# A nanobody against a Pseudomonas phage tail assembly chaperone

A tryptophan marks this site on a Pseudomonas phage tail assembly chaperone. It sits near the end of a helix, with a largely nonpolar face on one side and a proline-rich stretch on the other. All structures and effects on binding described here were computed, not measured.

Target sequence: MSFAVRNDGQGWRPVSGPENVGADEWYCVGIPPDPVPLPLTEEELAASERSYRDKELARGVWLRDRHRDQLEIVMVTTLSAEQFTQLLVYMQALREWPQSPHFPDSQYRPVAPSWVTEQTEQTEQTE

Starting nanobody: QVQLQESGGGLVQPGGSLRLSCAASGDTSRIVLMGWYRQAPGHQRELVAVKVGDYYLIYTESVKGRFTISRDNARKMVYLQMNSLKPEDTAVYYCNAQKLIYGGHGVGIASYWGQGTQVTVSS

Co-folded model of the target and the binder:
Amino acid sequence: MSFAVRNDGQGWRPVSGPENVGADEWYCVGIPPDPVPLPLTEEELAASERSYRDKELARGVWLRDRHRDQLEIVMVTTLSAEQFTQLLVYMQALREWPQSPHFPDSQYRPVAPSWVTEQTEQTEQTE
Amino acid sequence: QVQLQESGGGLVQPGGSLRLSCAASGDTSRIVLMGWYRQAPGHQRELVAVKVGDYYLIYTESVKGRFTISRDNARKMVYLQMNSLKPEDTAVYYCNAQKLIYGGHGVGIASYWGQGTQVTVSS
């Protein structure tokens, strides 16, 4: 059987011949391809980037609170003074991410300090 | 776009005091941090004291209780009062400012440095 497949990949319909195919369709004999998902809207991309920012901020808050707790009880801190400084600056960049002219383009996200995702979290857990 | 000018270094005896000053000029909008780093011969540059935002004062352990950082936001100045100086404090002291930027290669933090001022504590 023959089909008119939409050029945008959003579906197909049966047709009796190629003369019944619309301008935004191509003629398919056999099994038509599965529909492809629609691309994300600008609003969906923005929501995704706010969700990313919120998760990163929550991680930052946990690290900040641990550092402050360690100082309060006069423990050796897991983060150095320089690492704690980098964390605070990163957290502020995250708060301002939605105001960036590049938002919500994920390639322009604030960049975490390299140590944030490394063994520091494992080291903290084994204290 | 941010220029930093230090002053106040010099030679002092152990137990003495110095006050470093740093003036920021140029495009100083969105400076999130100002402070001081130092580098002694044969060592890497290290954080001495920084002020992040309005409320976070961060000192390296060896200077706590002896050094005090302060900032005059209206004049775009940062100061380091150094008391009870020790020979171990001998270094070139660098003013640092960090600024949020949104252009260029994406994120977000540019770091600016002064030329440095020598502090020598001779025994």

Numbering runs sequentially along each chain rather than by an antibody scheme. In the starting model, the binder's CDR2 lay against target Ala81, Phe84, Thr85 and Leu88, and CDR1 against Val89 and Gln92. CDR3 reached from Val89 to Pro101 and Val111.

## The CDR2 patch and the CDR3 tip

In round 1, Y56V/I58P/G106P was set against the starting design, and its predicted binding was far worse. No reliable pose emerged. Binder Tyr56 had covered target Phe84 and Leu88, while binder Ile58 had rested on Ala81, Phe84 and Thr85. Shrinking the first and putting a strand-disrupting proline at the second may have undone this patch, though the three swaps could not be separated.

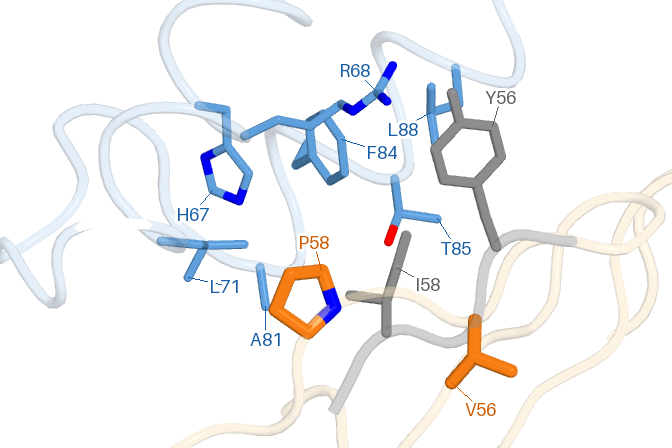
I58P and Y56V laid onto the earlier pose near target Ala81, Phe84, Thr85 and Leu88, with old side chains gray, new ones orange and target residues blue. In every panel, a dashed line is a polar contact in that particular model; the text counts only contacts that most of the models share.

In round 2, G104S was predicted to leave affinity about the same. Binder Gly104 had only grazed target Tyr108, and serine merely brushed His102 and Tyr108, as might be expected at the rim of an interface. The swap was not kept.

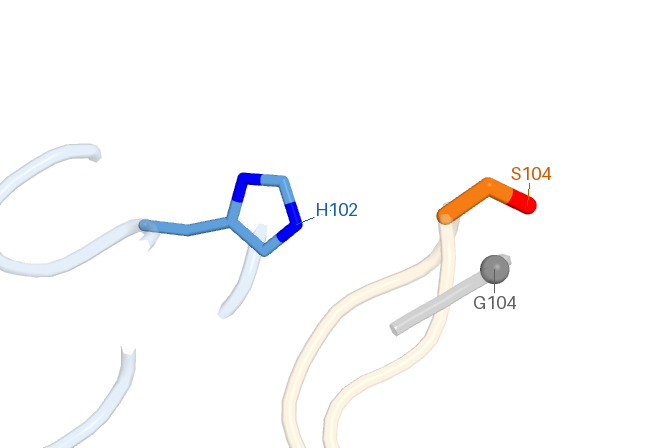
G104S beside target His102.

Following Y102F/G104S/S111D in round 3, the binder was expected to hold the target more tightly. Binder Tyr102 had hydrogen-bonded to target Glu96 and leaned on Ser100 and Pro101. Phenylalanine gave up that bond, kept the packing and added Gln99, suggesting that the ring mattered more than the hydroxyl. Binder Ser104 stayed marginal, and position 111 made no lasting contact as serine or aspartate, although its new charge could have contributed. This variant became the working design.

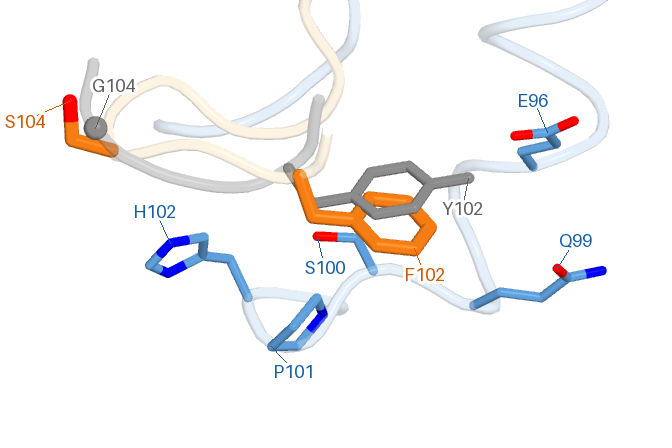
Y102F and G104S with target Glu96, Gln99, Ser100, Pro101 and His102.

## Along the helix face

Round 4 compared L33Y/Y56N/S104T with the working design, and computed binding was much poorer. The variant had no dependable placement. Binder Leu33 had lightly touched target Thr85 and Val89, and Ser104 had been peripheral. A bulky tyrosine at 33 may have crowded the helix, or asparagine at 56 may have left target Phe84 and Leu88 uncovered with nothing to compensate.

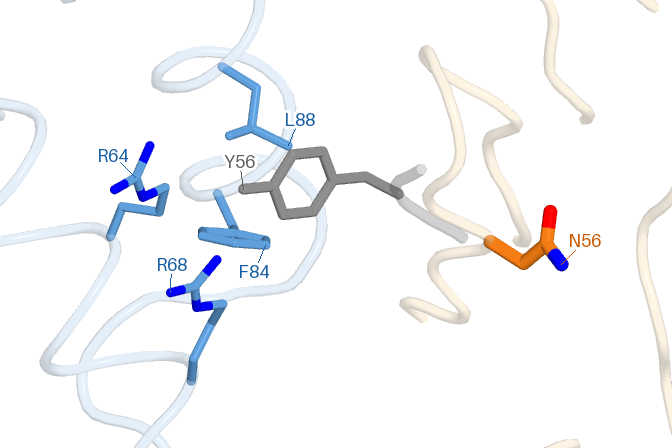
Y56N laid onto the earlier pose, with target Arg64, Arg68, Phe84 and Leu88.

In round 5, V50I/S104G/G106F was predicted to reduce affinity sharply. Again the pose was uncertain. Binder Val50 had sat against target Thr85, and Gly106 had skimmed Ser100, His102 and Tyr108. Since glycine and serine at 104 had been about equivalent, the added bulk at 50 or 106 was the likelier cause.

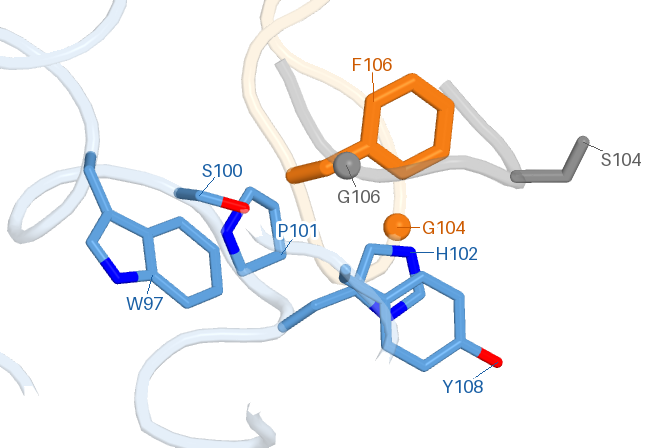
G106F and S104G laid onto the earlier pose, near target Trp97, Ser100, Pro101, His102 and Tyr108.

With V50I/G103S/V107L in round 6, the binder was expected to bind far less tightly. It could not be placed with confidence. In the working design, the backbone of binder Gly103 hydrogen-bonded to target His102, and binder Val107 nestled against Ala93, Trp97 and Pro110. Any of the swaps could have interfered, but V50I was shared with the previous round, hinting at little room beside target Thr85.

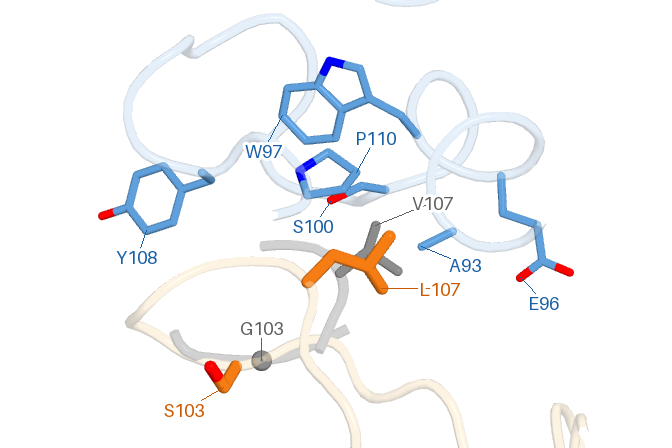
V107L and G103S near target Ala93, Glu96, Trp97, Ser100, Tyr108 and Pro110.

Round 7 tested I58N alone, and its modelled binding was judged far worse. Isoleucine had covered target Ala81, Phe84 and Thr85, whereas asparagine scarcely reached Ala81. Binder Tyr56 picked up Thr85, but Val50 lost it, and the salt bridge from binder Arg30 to target Glu96 disappeared. A polar amide apparently made a poor partner for this mostly nonpolar patch.

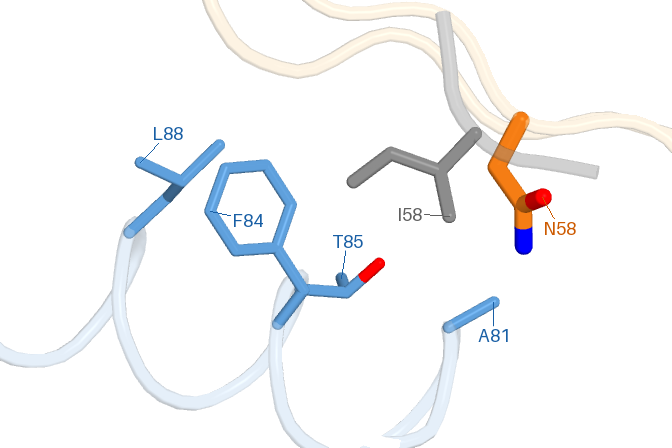
I58N with target Ala81, Phe84, Thr85 and Leu88.

## From Phe84 to Trp97 on the target

In round 8, I58V/F102Y/V107L was predicted to lower affinity. Binder Val58 kept target Ala81 and Phe84 but not Thr85, and the restored Tyr102 lost Gln99. Binder Leu107 held only Ala93, letting go of Trp97 and Pro110, so its shape may have fitted that corner poorly. Elsewhere, binder Tyr56 traded packing on Phe84 for a hydrogen bond to target Arg64. No single swap could be blamed.

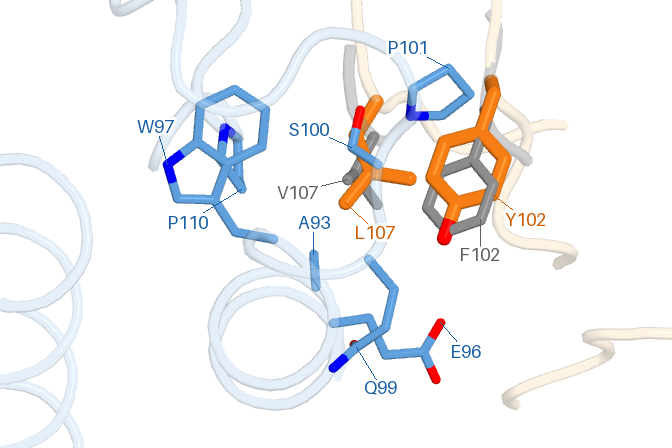
V107L and F102Y among target Ala93, Glu96, Trp97, Gln99, Ser100, Pro101 and Pro110.

After R30I/L33S/Q98Y in round 9, the binder was expected to bind less tightly. Isoleucine at 30 could not replace the salt bridge to target Glu96, and binder Ser33 only grazed Val89. Binder Tyr98 packed against Val89, which glutamine had hardly reached. Hydrogen bonds appeared from binder Tyr56 to target Arg64 and between the backbones of binder Val107 and target Tyr108. These gains seemingly did not offset the losses, which included binder Phe102 leaving Gln99.

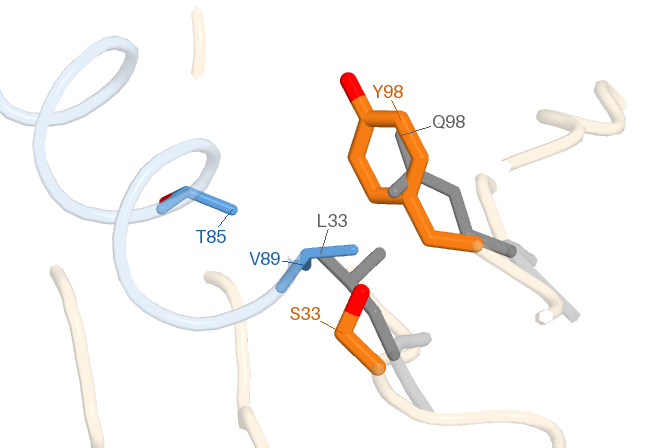
Q98Y and L33S beside target Thr85 and Val89.

In round 10, Y56D/G106P/V107M was weighed against the working design, and its predicted binding was better. The pose shifted. Binder Met107 kept target Ala93, Trp97 and Pro110, and its backbone hydrogen-bonded to those of Tyr108 and Arg109. Binder Pro106 settled on target Val111, where glycine had only skimmed the surface nearby. A stiffer loop and a flexible nonpolar side chain plausibly worked together.

Binder Asp56 made no steady contact, giving up the tyrosine's hold on target Phe84 and Leu88. Binder Tyr55 reached Arg64 and Arg68, and Leu33 closed on Val89, while binder Arg30, Val50 and Ile58 lost Glu96, Thr85 and Ala81, respectively. All three swaps were carried forward.

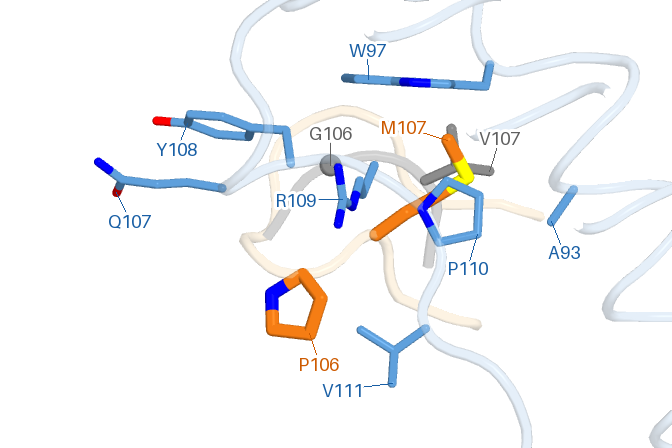
V107M and G106P with target Ala93, Trp97, Gln107, Tyr108, Arg109, Pro110 and Val111.

In round 11, I58V alone was predicted to enhance affinity. Binder Ile58 had lacked a stable partner in the shifted pose, but the smaller valine seated against target Ala81 and Phe84. Binder Asp56 now formed a salt bridge with target Arg68 and touched Leu88 as Tyr55 withdrew, and Val52 took over from Val32 on target Val89. Trimming a methyl group may have let CDR2 settle closer. The swap, previously part of the weaker round 8 variant, joined the working design.

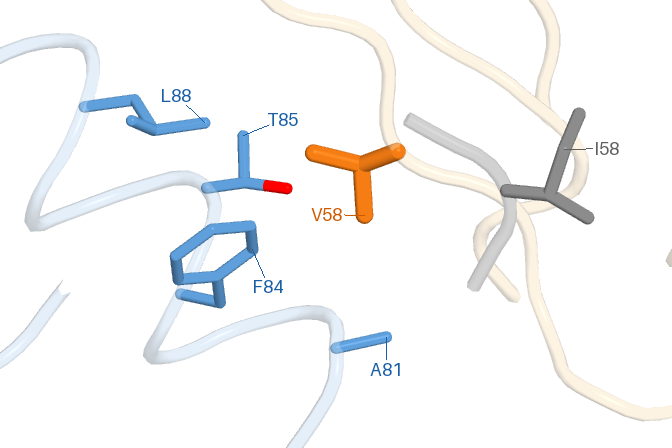
I58V, with the old binder laid onto the new pose, beside target Ala81, Phe84, Thr85 and Leu88.

## CDR3 and its neighbours

Following L100F/G103S/P106G in round 12, far looser binding was expected. Binder Phe100 added target Val89 and Gln92 to the leucine's Ala93 and Glu96, and binder Ser103 made a backbone hydrogen bond to target His102. However, binder Gly106 lost Val111, His105 came off target Gln107 and Tyr108, and Leu33 left Val89. Removing the proline may have slackened the loop enough to outweigh the new contacts.

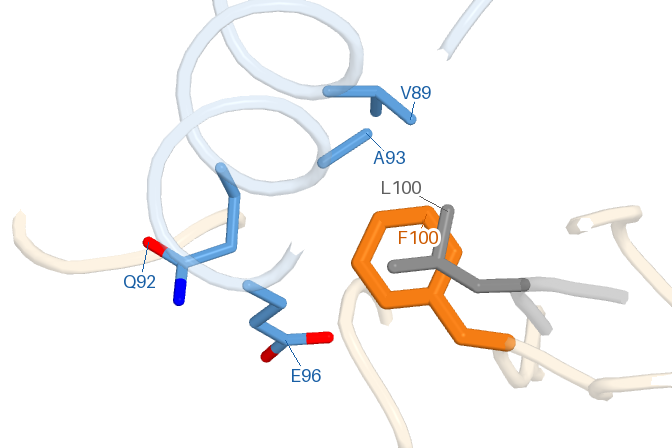
L100F with target Val89, Gln92, Ala93 and Glu96.

Round 13 compared G53L with the working design, and computed binding was worse. Leucine packed against target Gln92, which glycine had barely met, and binder Phe102 gained Glu96, but binder Val52 lost Val89. The new side chain may have nudged CDR2 away from a more useful nonpolar contact.

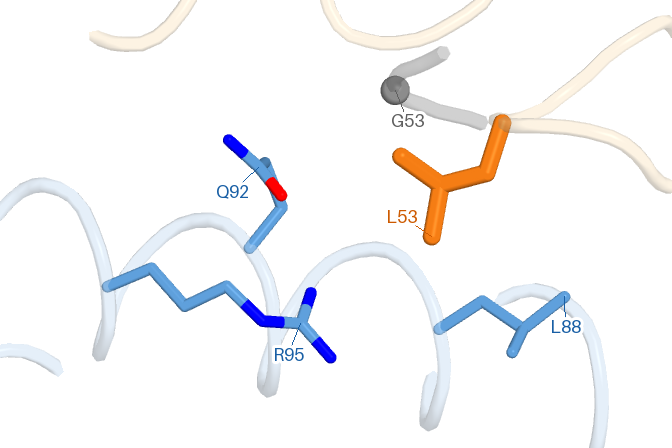
G53L near target Leu88, Gln92 and Arg95.

In round 14, M107Y was predicted to cut affinity severely. Methionine had lain against target Trp97 and Pro110, with its backbone bonded to Tyr108 and Arg109. Tyrosine kept none of this, probably because its rigid ring was too large for the space. Binder Arg30 regained Glu96 and Val32 regained Val89, which did not make up the loss.

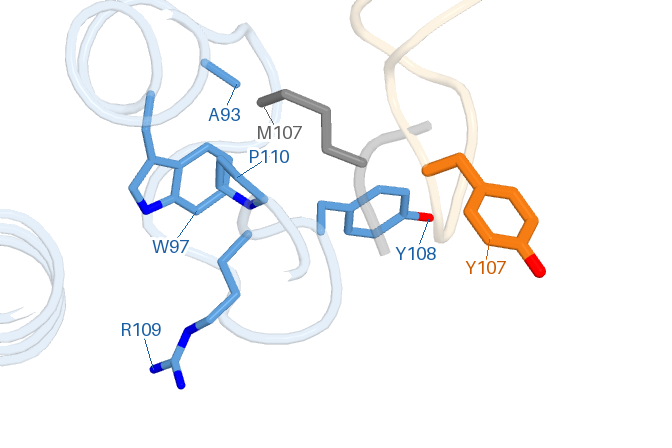
M107Y with target Ala93, Trp97, Tyr108, Arg109 and Pro110.

With V50F/L100P/P106G in round 15, the binder was expected to bind much more weakly. No trustworthy pose was found. Binder Val50 had contacted target Thr85, Leu100 had lain on Ala93 and Glu96, and Pro106 on Val111. Crowding at 50, a backbone kink at 100 and slack at 106 were all plausible causes.

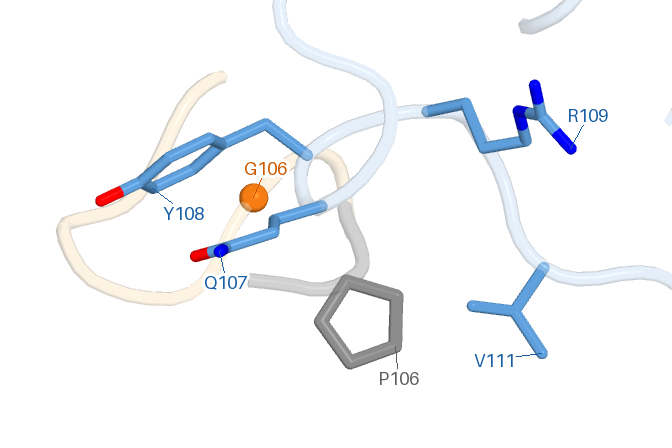
P106G near target Gln107, Tyr108, Arg109 and Val111.

In round 16, L100F/G103F/P106R was set against the working design, and its predicted binding was far worse. Binder Phe100 exchanged target Glu96 for Val89, Phe103 hardly touched Tyr108, and Arg106 only brushed Val111 and its neighbours. Despite a few new contacts, binder His105 again left target Gln107 and Tyr108, and Met107 lost Trp97. This fitted a role for proline in shaping the loop, although L100F was also shared with round 12.

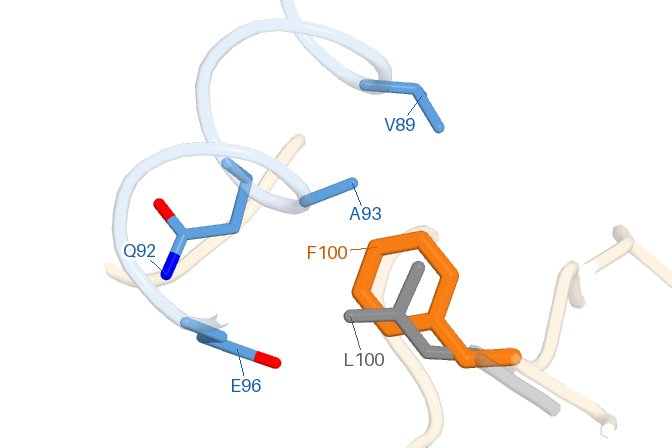
L100F beside target Val89, Gln92, Ala93 and Glu96.

## What this target wants

The best design was the one from round 11, carrying Y56D/I58V/Y102F/G104S/G106P/V107M/S111D. It had a confidently modelled interface and was predicted to bind far better than the start.

Final nanobody: QVQLQESGGGLVQPGGSLRLSCAASGDTSRIVLMGWYRQAPGHQRELVAVKVGDYDLVYTESVKGRFTISRDNARKMVYLQMNSLKPEDTAVYYCNAQKLIFGSHPMGIADYWGQGTQVTVSS

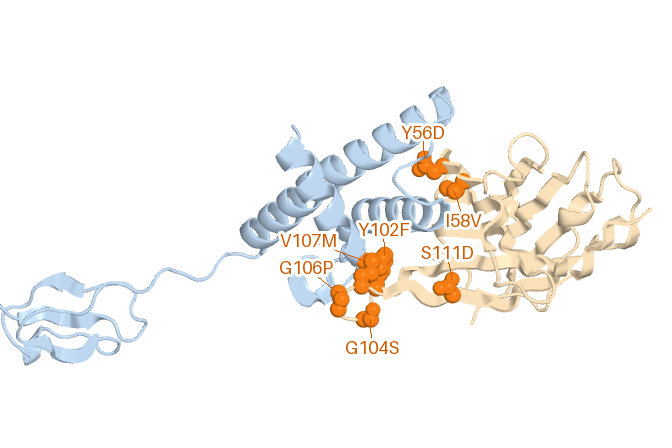
The whole final complex, with the target pale blue, the binder pale orange and side chains that differ from the start as orange spheres.

The predictions favored compact nonpolar side chains along the target helix: binder Val58 on Ala81 and Phe84, Val50 on Thr85, Val52 on Leu88, and Leu33, Val52 and Ile109 around Val89. In the final pose, binder Asp56 paired with target Arg68 at the edge of this patch.

In CDR3, they favored binder Leu100 on target Ala93 and Glu96, a phenylalanine at 102 on Ser100 and Pro101, and a proline at 106 on Val111, with binder His105 against target Gln107 and Tyr108. Position 107 did best in designs with a flexible methionine against target Trp97 and Pro110, its backbone paired with Tyr108 and Arg109.

Single swaps argued against asparagine at binder position 58, leucine at 53 and tyrosine at 107. Enlarging Val50, replacing Leu100 and removing Pro106 were disfavored too, though only in combinations. Extra contacts were of little predicted value when they came at the cost of these anchors.